Engineer: How does a nanobody grip a surface of strands and loops where small greasy side chains lie among polar groups and charges? The target is a spore cortex-lytic protein from Bacillota, possibly just one domain of it.

The target sequence is: MSATGYIQVRAYTSAAQYPLKNVAIVITATDGTAVAMRLTDQSGKIAPIPIPVPPLAESQSPDPAERPYAVVNLYAHLAGYEQTEAENLQVFAGTTTVQNLEMIPLSELPDQWDQSVVYDTPPQNL

The starting nanobody is: QVQLVESGGGLVQAGASLRLSCAASGSFDGIIVYQVGWYRQAPGKQRELVAAILDLFGKTNYADSVKGRFTISRDRAKNMVYLQMNSLKPEDTAVYYCNFVSLRGNEESDSWGQGTQVTVSS

The predicted pose of the binder on its target:
């Protein structure tokens, strides 16, 4: 029987702590393989991402040395903000891991044209 | 629908270099590509990630076995993805596949090329 854990985020501005819409949340496995992408809503949250986790039933007796969890990396992108990462997130079966993402505005950087051109089209669809 | 065509494979001697190309074409309407990459599959083995770019982040990942020898890059203007393979070893012998990972609406979607054979003789 497979087990599932979940990842939820709360994305907000660092200064005013307002929620940020349309932040691209990308989850990868530790080897870099893409797992999922979501966009934050008006409250700065996503639809929780289901993450397959090794089942606890593999060990009918709890064994602290064999902790059943999945490890993933989380990346957050929004044009005009510093990129944010949370690496090596542990996701346990039956648990929702909530990642608070304090996004920091790029101060005085409208002239980062290469980054802006690349992200204006895809992030707007995100 | 996105279509991917790989090229640049072949038979080379150990220590040689090859550059693989992946041409992307077709319709990208309603699709957000967030990872592009190269996978490979040797006979009798599972397909493994070789190199990938998280498009929105410009972040690259490499399999440990190819770090320092292979370089992935992308030319967004030409819709091309490349894999520069230097110091090739017999262990690199495999079919190499280009992959685009996408989100269409709320559903994950993958595009794969047909693969290009790389054979490295000792």
């Amino acid at each position: 029987m497979s087990a599932t854990g979940y990842i939820q985020v709360r994305a907000y501005t660092s200064a005013a702590q307002y929620p940020l819409k349309n932040v691209a949340i990308v989850i990868t496995a530790t080897d870099g393989t893409a797992v999922a992408m979501r966009l934050t809503d008006q409250s700065g949250k996503i639809a929780p991402i289901p993450i397959p986790v090794p089942p606890l039933a593999e060990s009918q007796s709890p064994d602290p040395a064999e902790r059943p969890y999945a490890v993933v990396n989380l990346y957050a992108h929004l044009a005009g903000y510093e990129q944010t990462e949370a690496e090596n997130l542990q996701v346990f079966a039956g648990t929702t891991t909530v990642q608070n993402l304090e996004m920091i505005p790029l101060s005085e950087l409208p002239d980062q044209w290469d980054q802006s051109v690349v992200y204006d089209t895809p992030p707007q669809n995100l | 629908q996105v279509q991917l065509v790989e090229s640049g494979g072949g038979l080379v001697q150990a220590g040689a270099s090859l550059r693989l190309s992946c041409a992307a074409s077709g319709s990208f309407d309603g699709i957000i590509v967030y990872q592009v990459g190269w996978y490979r599959q040797a006979p009798g083995k599972q397909r493994e990630l070789v190199a990938a770019i998280l498009d929105l982040f410009g972040k690259t990942n490499y399999a440990d076995s190819v770090k320092g020898r292979f370089t992935i890059s992308r030319d967004r203007a030409k819709n091309m993805v490349y894999l520069q393979m230097n110091s090739l070893k017999p262990e690199d012998t495999a079919v190499y596949y280009c992959n685009f990972v996408s989100l269409r609406g709320n559903e994950e979607s993958d595009s794969w090329g047909q693969g290009t054979q790389v054979t490295v003789s000792s």

Analyst: It has to cover the greasy parts without leaving buried polar groups unpaired. Every structure and outcome here comes from a prediction model, not a laboratory measurement. Numbering runs sequentially along each chain, not by an antibody scheme.

Engineer: With the starting nanobody as the baseline, what do I32Q, L54K, F57I and L103I do?

Analyst: This candidate is predicted to bind far worse. In the baseline, I32 and L103 touch target M37, L54 rests on target T28 and Y75, and F57 covers target V26, Y75, A76, H77 and Q83. Polar replacements and a lost ring may spoil that packing, but the model cannot place the candidate reliably, so the cause stays open.

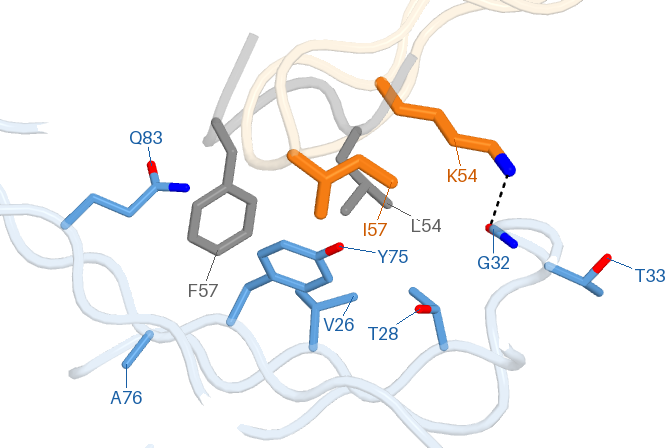
Binder F57I and L54K near target V26, T28 and Y75, with old side chains gray, new ones orange and target residues blue. Dashes in these pictures mark polar contacts in a single prediction; the discussion ignores those that don't recur across predictions.

Engineer: What about I32Y, Y34M, F57L and L103M?

Analyst: The model makes this one far less likely to bind. It removes the ring at 57 and that of Y34, which lies across target V26, A34, A36 and M37. No dependable pose emerges, and no single substitution can be blamed.

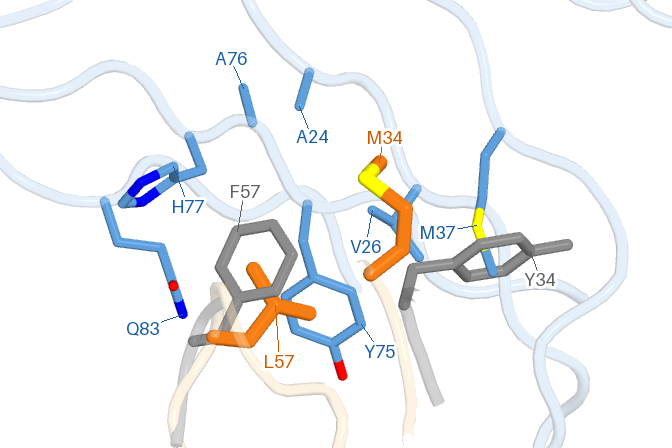
Binder F57L and Y34M near target V26, M37 and Y75.

Engineer: And L103N alone, in CDR3?

Analyst: It is expected to enhance affinity, and becomes the baseline. Leucine only leans on target M37, while asparagine also hydrogen-bonds to its backbone, probably satisfying an exposed strand edge. The pose shifts too, bringing binder N106 against target R38 and taking binder L49 off target G32.

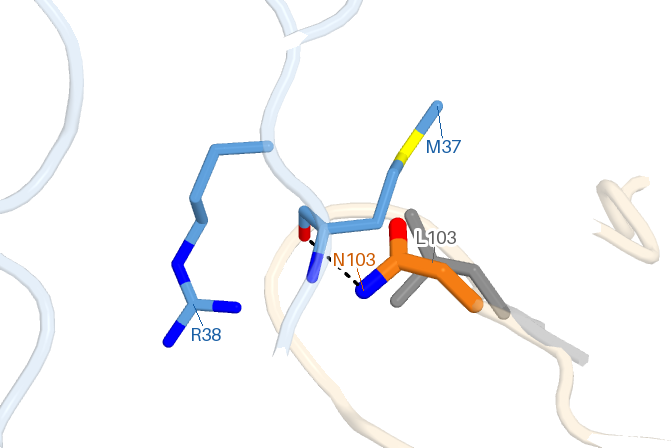
Binder L103N beside target M37 and R38.

Engineer: Does E108D, in the same loop, matter?

Analyst: It is predicted to bind better and is carried forward. In the baseline, glutamate only forms a salt bridge with target R38. Aspartate keeps that, packs against target A36 and hydrogen-bonds to the target M37 backbone. The shorter acid seems to sit closer to the strand.

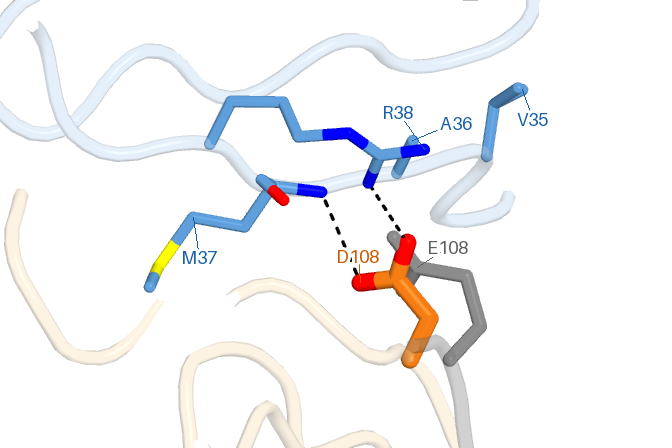
Binder E108D beside target A36, M37 and R38.

Engineer: How do V36M, N103L, N106G and D108L fare?

Analyst: Expect a far weaker binder, one the model cannot dock convincingly. V36 has no steady contact, but the other substitutions remove polar side chains facing target M37 to L39. Losing the salt bridge and hydrogen bonds is a plausible cause.

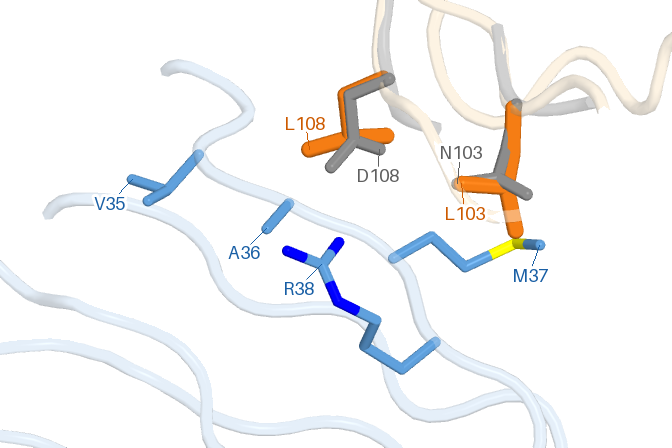
Binder D108L and N103L, laid onto the baseline pose, near target M37 and R38.

Engineer: What does I32M do in CDR1?

Analyst: Predicted binding is about the same, so I32 stays. Both side chains touch target M37, suggesting that either greasy shape serves.

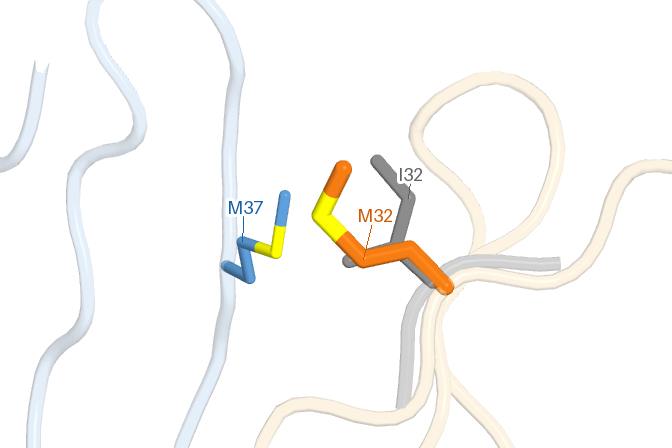
Binder I32M beside target M37.

Engineer: And N61Q, in CDR2?

Analyst: Expected affinity is essentially unchanged. The longer amide reaches target D31 as well as G32, with no evident benefit, and N61 remains.

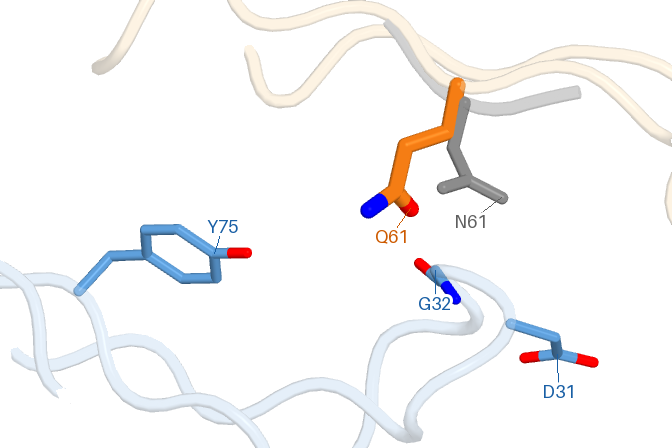
Binder N61Q near target D31 and G32.

Engineer: What happens with Y34F?

Analyst: It is about as likely to bind, by the model. Phenylalanine loses a hydrogen bond to the target M37 backbone but still covers target V26, A34, A36 and M37. The ring apparently matters more than the hydroxyl. The baseline keeps tyrosine.

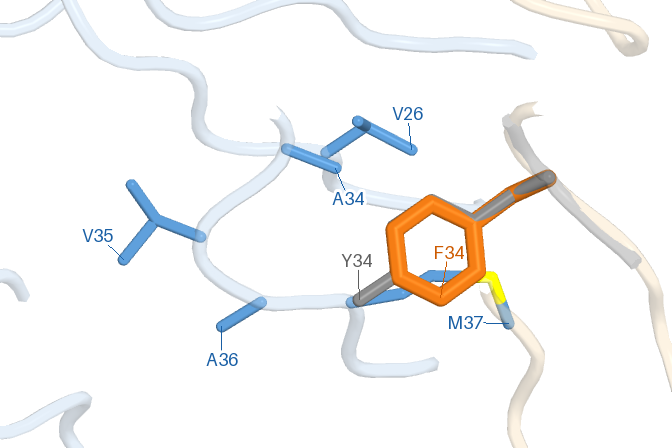
Binder Y34F against target V26, A34, A36 and M37.

Engineer: Take Y34S, Q35Y, L56T and D108Y together.

Analyst: They are expected to reduce affinity sharply, and the pose moves. Serine at 34 touches only target M37. Position 35 loses its hydrogen bond to the target A34 backbone, and 56 its bond to target Q83. Tyrosine at 108 gives up the salt bridge and backbone bond. Any of these could contribute.

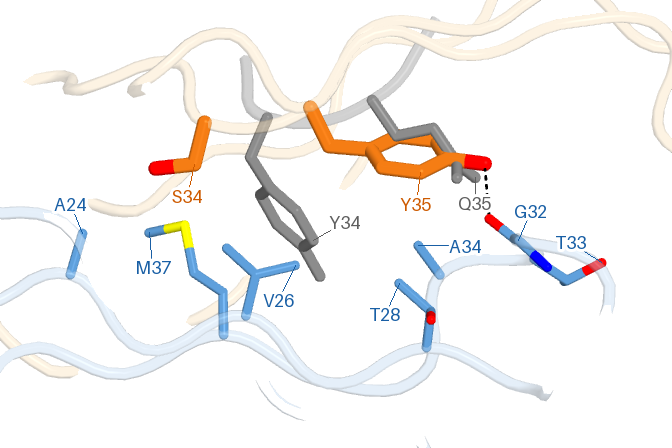
Binder Y34S and Q35Y near target V26, G32, A34 and M37.

Engineer: And D108Y by itself?

Analyst: That candidate is predicted to bind worse. Tyrosine finds no steady contact where aspartate engages target A36, M37 and R38, and binder L49, V101 and N106 lose contacts too. The acid appears to anchor CDR3.

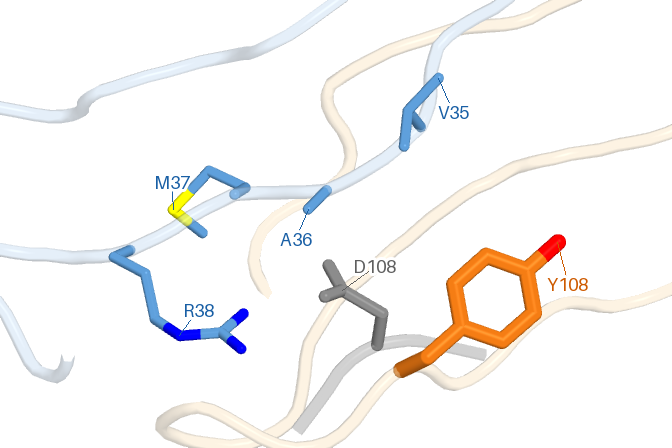
Binder D108Y near target A36, M37 and R38.

Engineer: How about N106D?

Analyst: The model expects much the same affinity, so N106 stays. A hydrogen bond to the target L39 backbone gives way to one between the binder's backbone and target R38. The added charge forms no salt bridge.

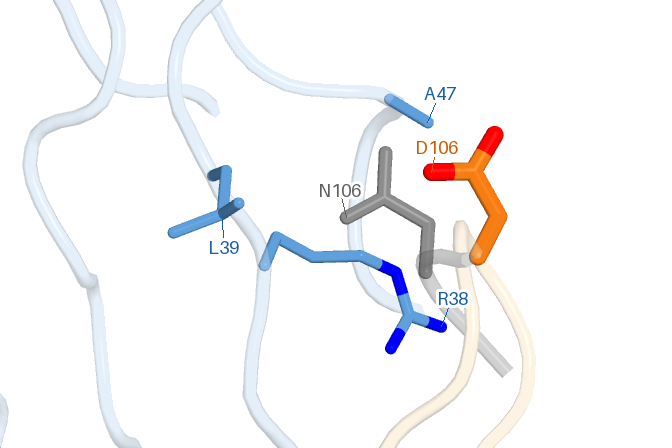
Binder N106D near target R38 and L39.

Engineer: What comes of D55E, F57Y, V101K and R104D?

Analyst: This candidate is expected to be a stronger binder, and all four substitutions enter the baseline. Y57 leaves target V26 and H77 but adds packing on target T84, a hydrogen bond to target E85 and a backbone bond to target Q83, which binder L56 loses. K101 touches target A34 as valine does, while 55 and 104 have no steady contact. Binder Y39 gains a hydrogen bond to target T33. Tyrosine is a tempting explanation, but its effect is not isolated.

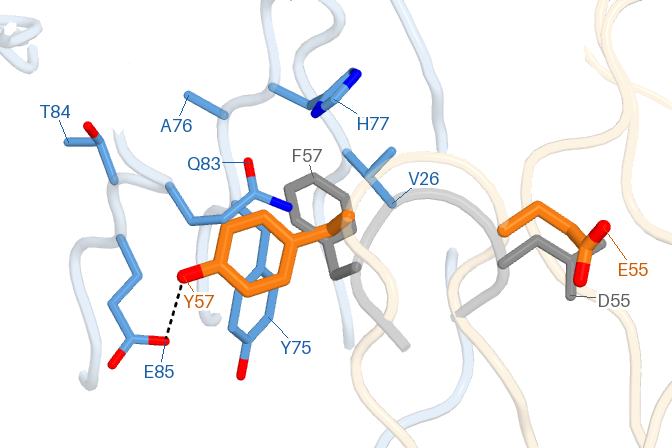
Binder F57Y and D55E near target Y75, Q83, T84 and E85.

Engineer: What does Y57D do to that baseline?

Analyst: It is less likely to bind, by the model. Aspartate touches only target Q83, losing the hydrogen bonds and the packing on target Y75, A76 and T84. A small acid probably covers this patch poorly and may be repelled by target E85.

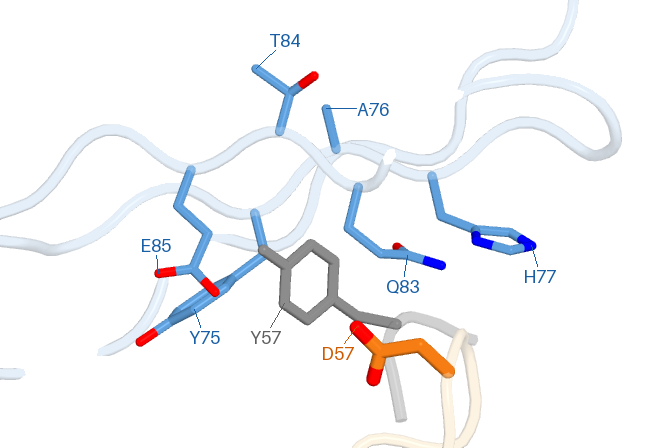
Binder Y57D near target Y75, Q83 and E85.

Engineer: And N61S?

Analyst: Predicted binding holds level, and the baseline stands. Either side chain merely grazes target D31 and G32, so this position looks peripheral.

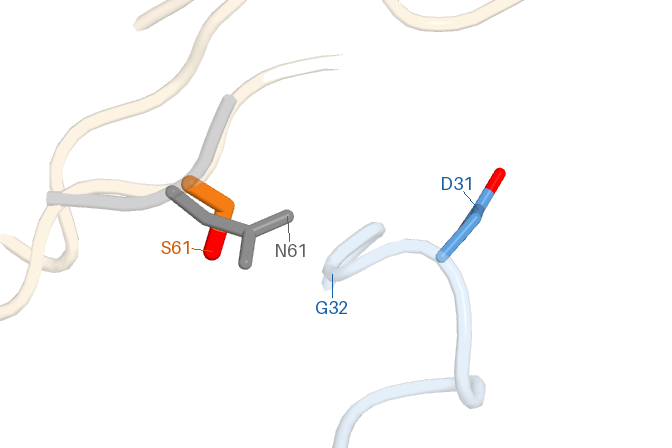
Binder N61S near target D31 and G32.

Engineer: What about going back with D108E?

Analyst: It is expected to reduce affinity. Glutamate makes the same contacts with target A36, M37 and R38 here, so those do not explain the result. Elsewhere, binder Y57 loses its backbone bond to target Q83. Both comparisons favor aspartate, perhaps because it is less flexible.

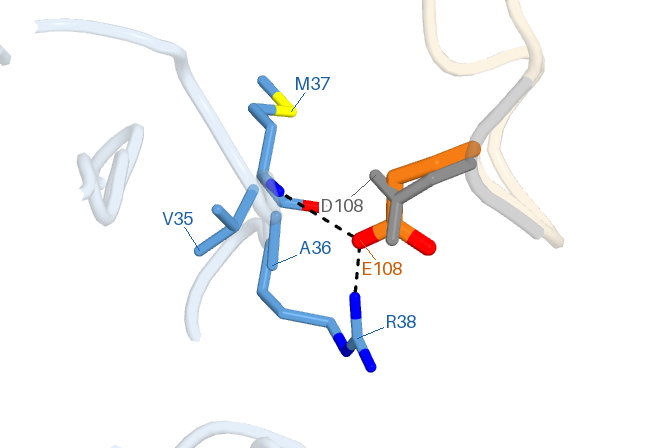
Binder D108E beside target A36, M37 and R38.

Engineer: How does N103W compare?

Analyst: It is predicted to bind about equally well, and N103 is retained. Tryptophan drops the backbone hydrogen bond but spreads across target M37, R38 and L39. Broader packing may make up for the lost bond.

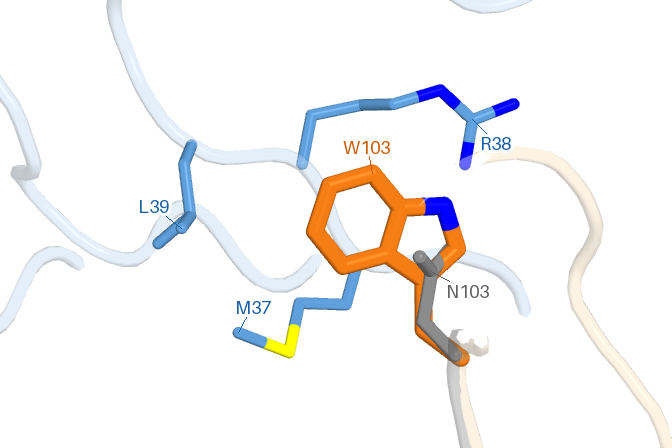
Binder N103W against target M37, R38 and L39.

Engineer: Consider Y34L, L56F, N61D and N103G.

Analyst: The candidate is predicted to bind much worse, in a shifted pose. Leucine at 34 no longer reaches target A34 or A36, and glycine at 103 leaves target M37. F56 still touches target H77, and D61 meets target G32. Thinner coverage of the strand may be responsible, though the substitutions cannot be separated.

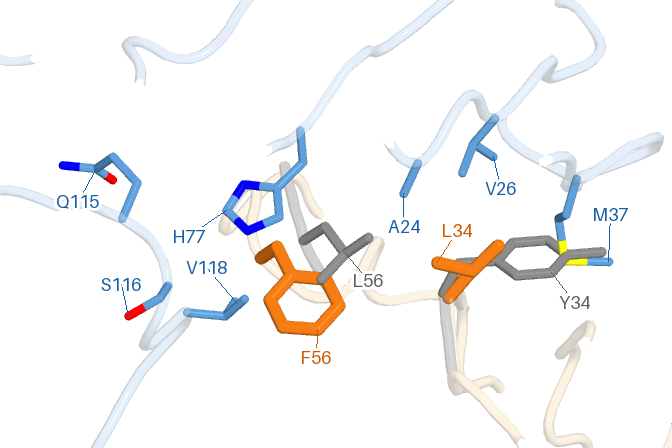
Binder Y34L and L56F near target V26, M37 and H77, with the old binder laid onto the new pose.

Engineer: And Y34E, L54M, N103K and D108E?

Analyst: By the model, this one is far less likely to bind, and it has no trustworthy pose. Y34E would put a charge on the greasy patch around target V26, and N103K another near target R38. D108E is already unfavorable alone, and the share of L54M is unknown.

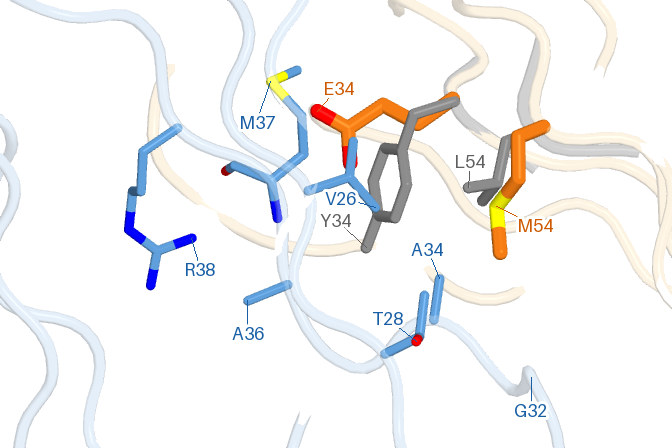
Binder Y34E and L54M, laid onto the baseline pose, near target V26, T28 and M37.

Engineer: Which design comes out best overall?

Analyst: The one carrying D55E, F57Y, V101K, L103N, R104D and E108D. It is predicted to bind far better than the start, with a confidently modelled interface.

Its sequence is: QVQLVESGGGLVQAGASLRLSCAASGSFDGIIVYQVGWYRQAPGKQRELVAAILELYGKTNYADSVKGRFTISRDRAKNMVYLQMNSLKPEDTAVYYCNFKSNDGNEDSDSWGQGTQVTVSS

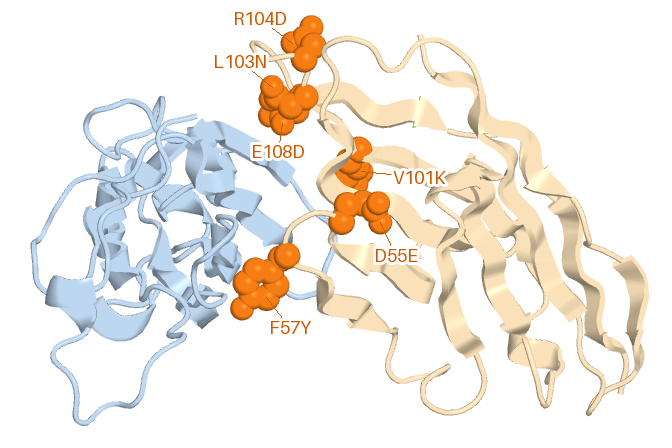
The final complex, with target pale blue, binder pale orange and side chains that differ from the start as orange spheres.

Engineer: So what does this target want from a binder?

Analyst: The predictions favor an aromatic ring at binder 34, over target V26, A34, A36 and M37, and tyrosine at 57, packing on target Y75 and hydrogen-bonding to target E85. At 108 they favor aspartate, which pairs with target R38 and the M37 backbone. Position 103 suits either asparagine's hydrogen bond or tryptophan's broad packing. Binder Q35 and L54 support the interface, though neither is varied alone, while 32, 61 and 106 tolerate the single substitutions tried.

They disfavor a longer acid or tyrosine at 108, a small acid at 57, and combinations that strip the ring from 34 or 57 or the polar side chains from CDR3.